# Tuning a nanobody against the ribonuclease VapC

This site on the bacterial ribonuclease VapC poses a mixed chemical problem. Its helices carry glutamates and aspartates right beside leucines and aromatic rings, and covering a greasy surface can strip water from the charges next to it.

Target sequence: MFIDASVIVAILVPEADAEVYLERLEKHGGPFFLSPLVRFEAAISLARAKLRSRNDHRNPTPEMIALTRDAVDYFIEDLQIQEIPISSAIGVAALDAAVTYGKAVGHPADLNFGDCFAYACAKTHRLPLLYKGNDFAKTDLAQPPTSAHPPDAPPPPRPRSRIPSTAANRLR

Starting nanobody: QLQLVESGGGLVQAGGSMRLSCAASRNSGIRVMGWHRQAPGKQRELVAKILSRLTDYADSVKGRFTISRDNTKNTVYLQMNSLKVEDTAVYYCAARKLADEFDYWGQGTQVTVSS

Co-folded model of the target and the binder:
Amino acid sequence: MFIDASVIVAILVPEADAEVYLERLEKHGGPFFLSPLVRFEAAISLARAKLRSRNDHRNPTPEMIALTRDAVDYFIEDLQIQEIPISSAIGVAALDAAVTYGKAVGHPADLNFGDCFAYACAKTHRLPLLYKGNDFAKTDLAQPPTSAHPPDAPPPPRPRSRIPSTAANRLR
Amino acid sequence: QLQLVESGGGLVQAGGSMRLSCAASRNSGIRVMGWHRQAPGKQRELVAKILSRLTDYADSVKGRFTISRDNTKNTVYLQMNSLKVEDTAVYYCAARKLADEFDYWGQGTQVTVSS
């Protein structure tokens, strides 16, 4: 299973739905994968999310990012996550994803830069993709709704590409 | 507050088997549970840890020890087979949140392996 940065951030902030993603990871049992880009995005986005969760709109400090980098590294260790290198083939597949599903062409799936690379990694390695909300729901990697979305519920809202801006939590 | 209670220690002959248990008083936020041990005059070392179905073992115990967890009872088990005299130590249950340090410790249970 390839893990998108949105899931890592949701768990480590934590966001209100953190337990949903933890249960999915536990149920799957591995192996789990990410990319260097997911590691990067998770550390930066976690620092921003923690500041916003305490109503702080400043940019993260280098010290805050060092702490979120450590938290992401511990998460990777705990789940025994394997890192997939971003090859030139994945770069080509990410550009193809941008053309097929991307924000750049106004597609309803609205995949941003990070989404295109997560899609490309999962597709190239034939992995299921674990993501928050509806980020990939309009792609061929979409999964049926789980306990986070009732089976008879209306279609989920459009995917979000940004981190929630709520109150800060547990930063030094 | 979270409390960890170990049980199942004692005296066993070399080559024998023993099962340790550790019950957590509550489940709030705990994801990783494990066992550490400290032999006389040595530093405390990780023996095994479990996160759901993901297990990790010290090299010295691989193939002999098995960690398992009953999430319905918030209990972790350490099955110790083919015990050696060098396995003699105080065994500590430990618990933590995901991506955190081990902050919750039991009082320890003595395991003594006689030749």

Every structure here was predicted, and every binding outcome was computed from those models rather than measured. Numbering runs sequentially along each chain, not by an antibody scheme. All mutations were in the nanobody, and each round started from the best version so far, the working design.

## Round 1: K49->R, A99->L

Benchmarked against the starting design, K49->R with A99->L ranked far lower for predicted binding. In CDR3, A99 had rested against target Y74 and F75, its backbone hydrogen-bonded to D78, while K49 in CDR2 only grazed target E77 and D78. Leucine may have crowded a snug spot, but there was no reliable model to check. Both mutations were dropped.

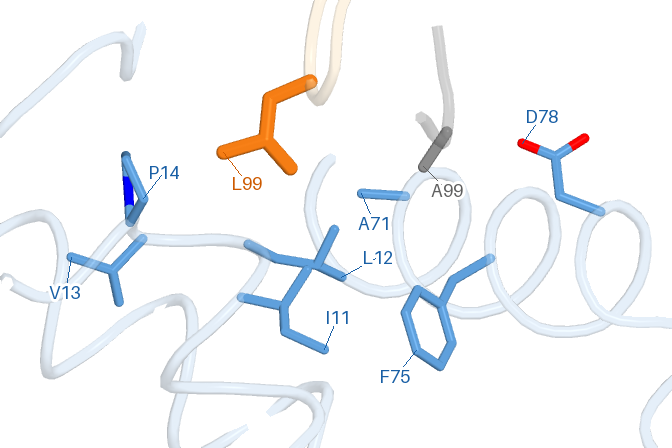
A99->L is overlaid on the earlier pose near target L12, F75 and D78, with the old side chain gray, the new one orange and target residues blue. Throughout, dashed lines are the polar contacts of just the one model drawn; a bond that most other predictions lack is treated as absent in the text.

## Round 2: R31->Y, S52->R, L54->F, D103->P

With R31->Y, S52->R, L54->F and D103->P, predicted binding improved greatly. In CDR2, S52 had touched only target E26, whereas R52 formed salt bridges with both E19 and E26 and lay against L22. Binder L54 had reached only target L79, but F54 added L25, E26 and F32. Arginine's reach probably suited the paired acids, and the ring the hydrophobic patch.

In CDR1, Y31 gave up the bridge R31 had made to target E19, and binder position 103 made no lasting contact either way. As the pose shifted, binder L51 left target D78 and L79, while binder L98 and A99 met target L12. No single mutation could be credited, and all four entered the working design.

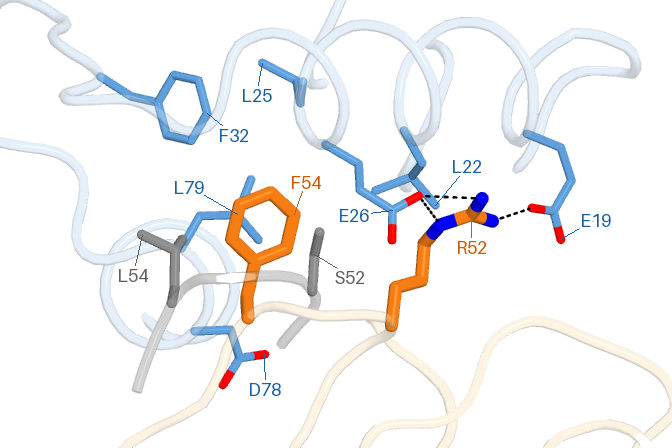
L54->F and S52->R are shown with target E19, L22, L25, E26, F32 and L79.

## Round 3: K49->A, R53->S, F54->W, D56->Y

The K49->A, R53->S, F54->W, D56->Y variant was predicted to lose affinity. Binder K49 had been bridging target E77 and D78, which alanine could not do, and S53 traded a salt bridge to target E26 for hydrogen bonds. W54 kept the old ring's partners and, like A49 and Y56, touched the target's proline-rich tail. Binder T55 also lost its hydrogen bond to target Q80. The tail contacts apparently did not repay these losses, and the variant was discarded.

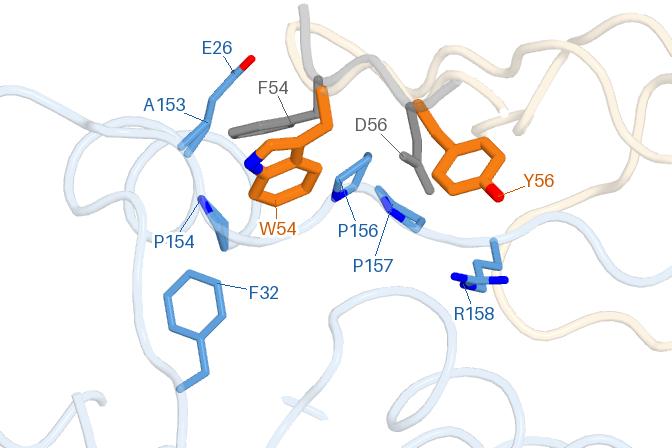
F54->W and D56->Y appear near target F32, P154, P156, P157 and R158, with the old binder overlaid on the new pose.

## Round 4: R53->L, F54->Y, D56->S, D100->K

Against VapC, R53->L, F54->Y, D56->S and D100->K made for a far worse predicted binder. Binder D56 and D100 had made little or no contact. Losing the R53 bridge to target E26, or pushing a hydroxyl into the hydrophobic patch, could have hurt, but no dependable pose emerged. Nothing was kept.

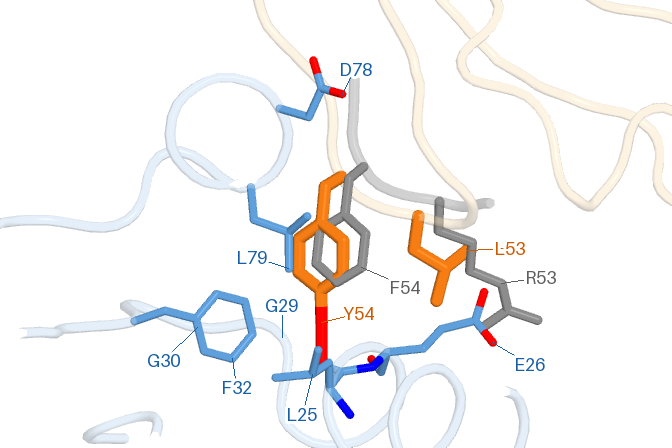
F54->Y and R53->L are shown with target L25, E26, F32 and L79.

## Round 5: R52->S, F54->L, A99->G, E101->R

For R52->S, F54->L, A99->G and E101->R, modelled binding was far weaker than the working design's. The set removed the binder's double bridge to target E19 and E26, its ring against F32 and its methyl against L12. Binder E101 had sat close to target D70, so reversing that charge might have eased repulsion, but the complex could not be placed reliably. The working design stood.

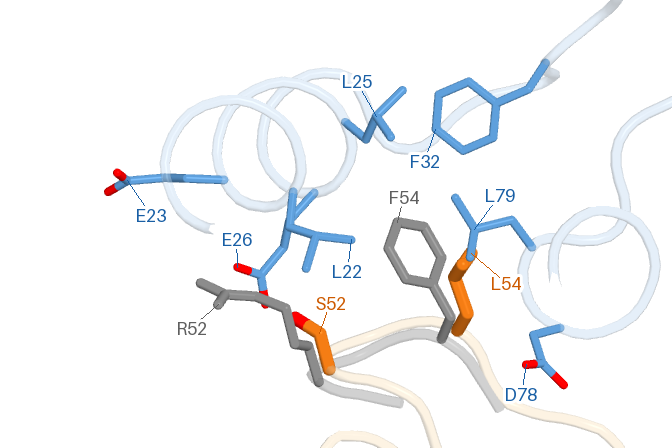
F54->L and R52->S are overlaid on the earlier pose beside target L22, E26, F32 and L79.

## Round 6: R52->Y, L98->R

Compared with the working design, R52->Y with L98->R ranked far lower for computed binding. Tyrosine lacked the charge that had paired with target E19 and E26, and arginine put a charge where binder L98 had touched target L12 and F75. With no trustworthy pose, either mismatch remained plausible. Neither mutation was retained.

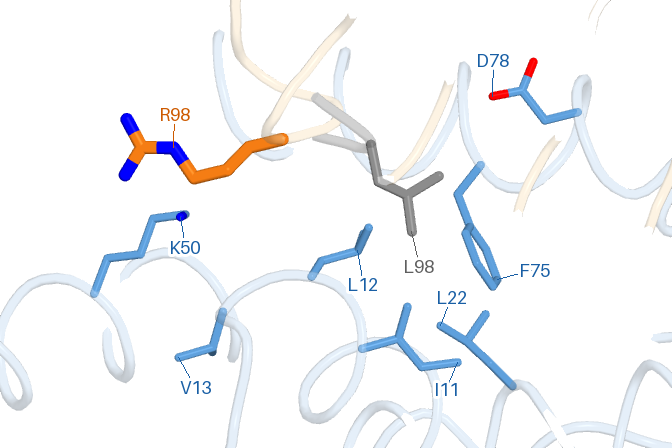
L98->R is shown among target L12, L22, K50 and F75.

## Round 7: D56->N, Y57->L

After D56->N and Y57->L, predicted binding improved. Binder D56 had merely brushed target Q80. In a shifted pose, N56 lay against Q80 and hydrogen-bonded to both it and the target's D78 backbone. An amide can donate hydrogen bonds where a carboxylate cannot, a likely explanation. Binder position 57 made no persistent contact before or after, though an indirect effect was possible. Both mutations joined the working design.

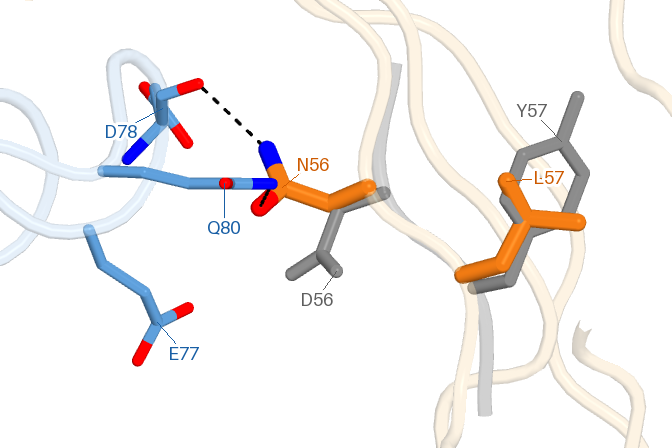
D56->N and Y57->L are shown with target E77, D78 and Q80.

## Round 8: S28->D, R53->K

The S28->D, R53->K variant was expected to keep roughly the working design's affinity. Binder position 28 stayed off the interface. K53 retained the packing and backbone hydrogen bond to target E26 but not the salt bridge, suggesting that this bridge was dispensable. The mutations were not carried forward.

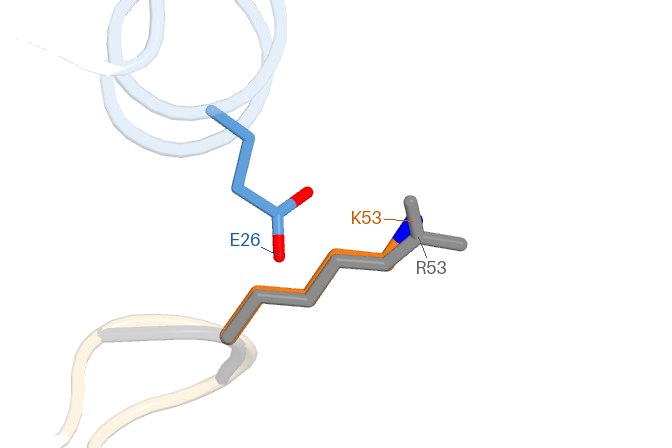
R53->K is shown beside target E26.

## Round 9: S28->D, R52->A, F54->L, E101->A

Together, S28->D, R52->A, F54->L and E101->A made for a much poorer binder in the predictions. Removing the acid near target D70 came at the price of the arginine spanning target E19 and E26 and the ring on the hydrophobic patch. Those losses probably dominated, although no convincing complex was obtained. The set was dropped.

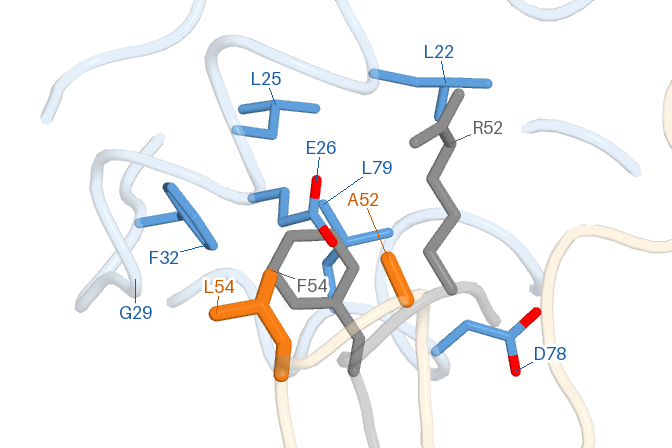
F54->L and R52->A are shown with target L22, L25, E26, F32 and L79.

## Round 10: R52->T, R53->K, A99->V, E101->R

Predicted binding of the R52->T, R53->K, A99->V, E101->R variant was weaker than the working design's. In CDR3, V99 added target A71 to its L12 contact, and R101 bridged target D70 and hydrogen-bonded to Y74. In CDR2, however, T52 only skimmed target E26, and K53 kept just its packing there. Losing the hold on target E19 and E26 seemingly outweighed the new contacts, and none of the four was adopted.

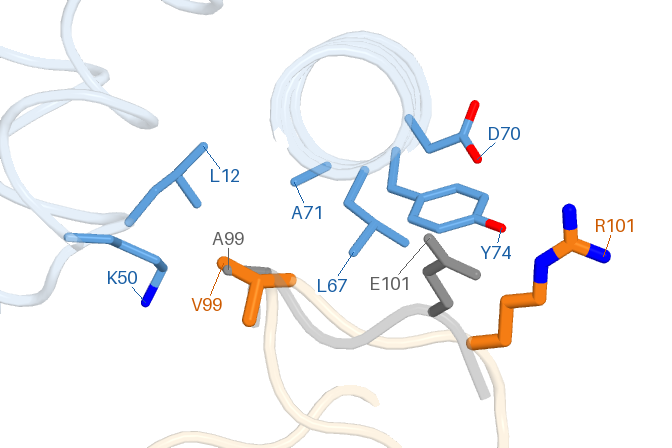
E101->R and A99->V are shown with target L12, D70, A71 and Y74.

## Round 11: R52->S, F54->L, N56->D, P103->D

Set against the working design, the reversions R52->S, F54->L, N56->D and P103->D ranked far lower for predicted binding. S52 simply leaned on target E26, L54 touched only target L79 and Q80, and D56 lost the amide's hydrogen bonds. Binder position 103 remained uninvolved. Binder L51 returned to target D78 and L79, apparently too little compensation, and the reversions were rejected.

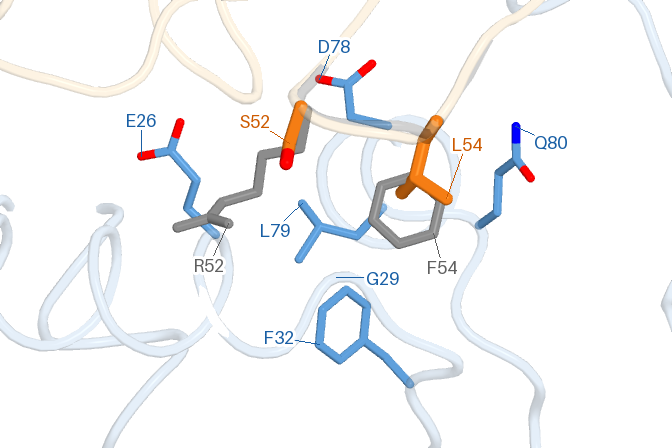
F54->L and R52->S appear near target E26, F32, L79 and Q80, with the old binder overlaid on the new pose.

## Round 12: F54->L, N56->D, L57->Y, E101->A

With F54->L, N56->D, L57->Y and E101->A, computed binding worsened sharply. L54 touched target E26, G29 and F32 but lost L25 and L79, as though leucine could not span the patch. D56 held target Q80 but not the D78 backbone, Y57 stayed clear, and A101 met target A71. The pose moved, and binder I30 came away from target E19 and L22. The working design was unchanged.

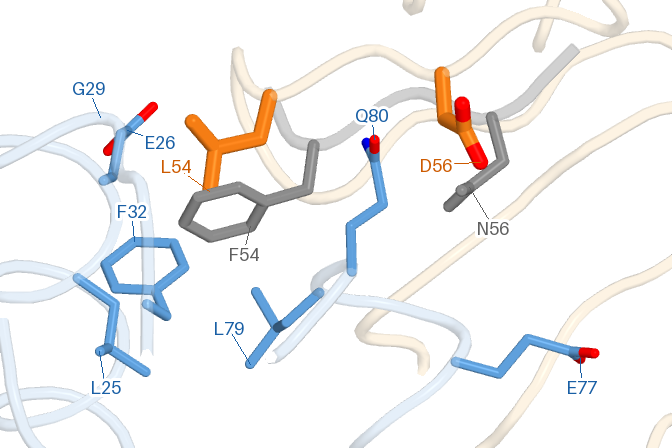
F54->L and N56->D are shown with target L25, E26, G29, F32, L79 and Q80.

## Round 13: V32->I, F54->L

The V32->I, F54->L variant was predicted to lose a great deal of affinity. In CDR1, I32 pressed on target D78, which valine had hardly reached, while L54 was left with only target E26 and G29. In the shifted pose, binder K49 lost its bridges to target E77 and D78. The result fitted a need for the ring even with binder R52 and N56 present, though the bulkier I32 may have contributed. Both were discarded.

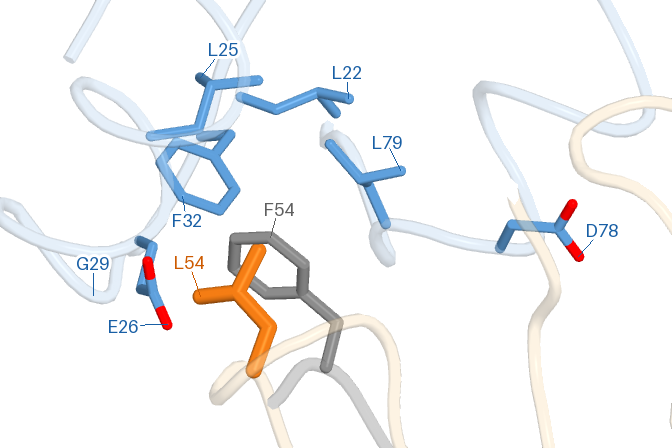
F54->L is shown with target L25, E26, G29, F32 and L79.

## Round 14: I30->E, V32->A, K49->Y, R52->Y

Against this target, I30->E, V32->A, K49->Y and R52->Y made for a far worse modelled binder. Binder I30 had covered target E19 and L22, whereas E30 set one acid beside another, and A32 made no stable contact. Y49 hydrogen-bonded to target D78 and Y52 lay on target E26 and L79, but the salt bridges at both positions were gone. Less positive and more negative charge probably suited this acidic face poorly. Nothing was carried forward.

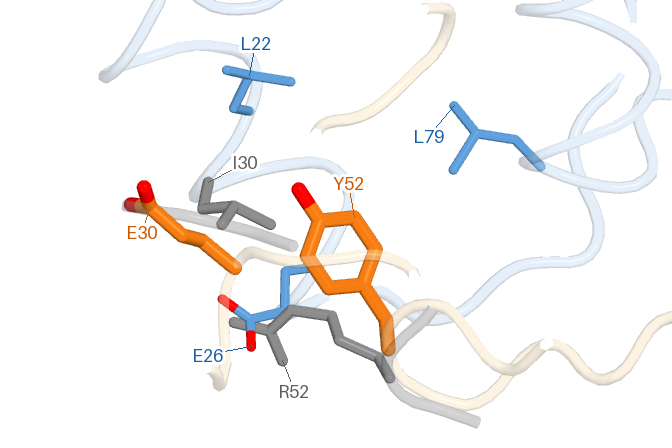
R52->Y and I30->E appear with target L22, E26 and L79, with the old binder overlaid on the new pose.

## Round 15: R53->K, R96->E

For R53->K with R96->E, predicted binding was much weaker than the working design's. In CDR3, R96 had rested on target Y74 and bridged D78. E96 instead paired with R170 in the target's tail as the pose shifted, and K53 kept only its packing on target E26. Since R53->K had been tolerated in round 8, the charge reversal was the likelier cause. The pair was dropped.

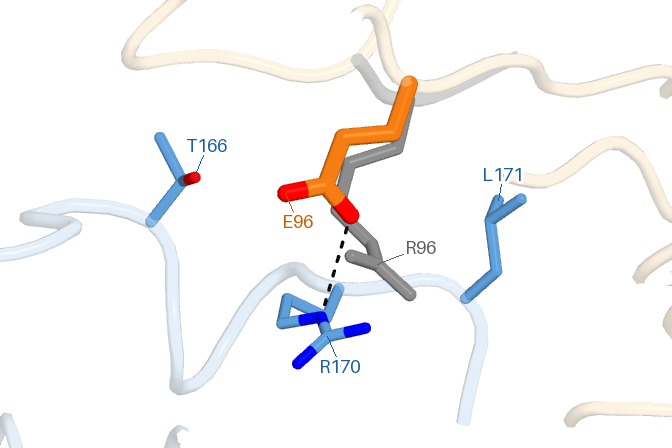
R96->E appears near target T166, R170 and L171, with the old binder overlaid on the new pose.

## Round 16: V32->A, R96->E

Benchmarked against the working design, V32->A with R96->E ranked far lower for predicted binding. Binder position 32 just grazed target D78 either way, but E96 now faced that acid with a like charge. Binder I30 lost its packing, and N56 its hydrogen bond to target Q80. Repulsion in place of a salt bridge plausibly displaced the nanobody, and neither mutation was kept.

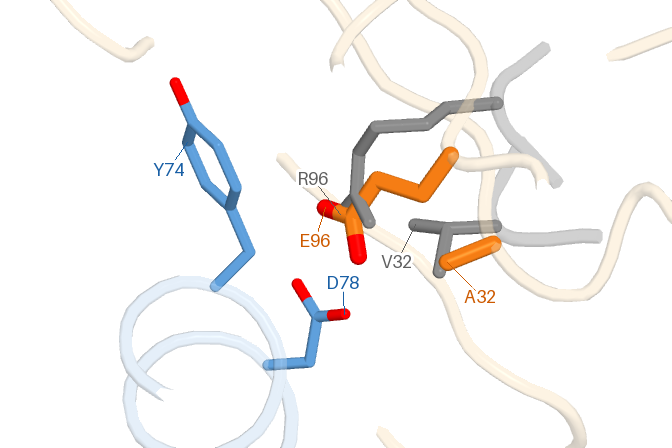
R96->E and V32->A are shown with target Y74 and D78.

## The resulting design and what VapC wants

The best design came from round 7, carrying R31->Y, S52->R, L54->F, D56->N, Y57->L and D103->P. Its predicted binding was far better than the start's, with moderate confidence in the modelled interface.

Final sequence: QLQLVESGGGLVQAGGSMRLSCAASRNSGIYVMGWHRQAPGKQRELVAKILRRFTNLADSVKGRFTISRDNTKNTVYLQMNSLKVEDTAVYYCAARKLADEFPYWGQGTQVTVSS

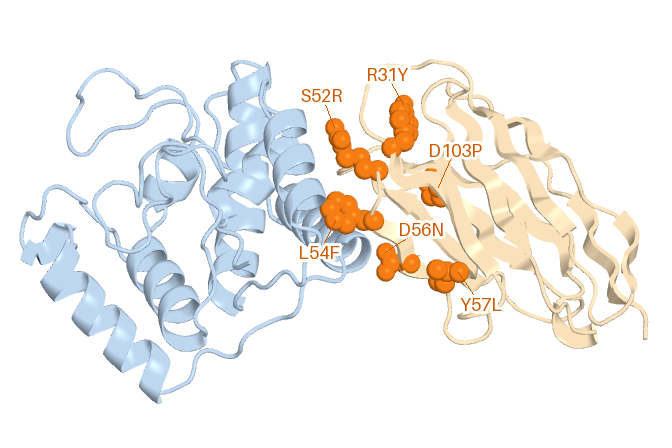
The whole final complex shows the target in pale blue and the binder in pale orange, with side chains that differ from the start as orange spheres.

The predictions favored positive charges around a hydrophobic core. Binder R52 paired with target E19 and E26, binder K49 with target E77 and D78, and binder R96 with target D78. They favored phenylalanine at binder position 54, across target L25, F32 and L79, and a neutral amide at 56 beside target Q80. Nonpolar binder I30, L98 and A99 covered target L22 and L12.

They disfavored variants that shrank binder F54 to leucine, removed the charge at 49 or 52, or placed acids at 30, 56 or 96. New contacts with the target's tail never rescued a variant. Because mutations always came in groups, these preferences are inferences, best supported at binder positions 52, 54 and 96.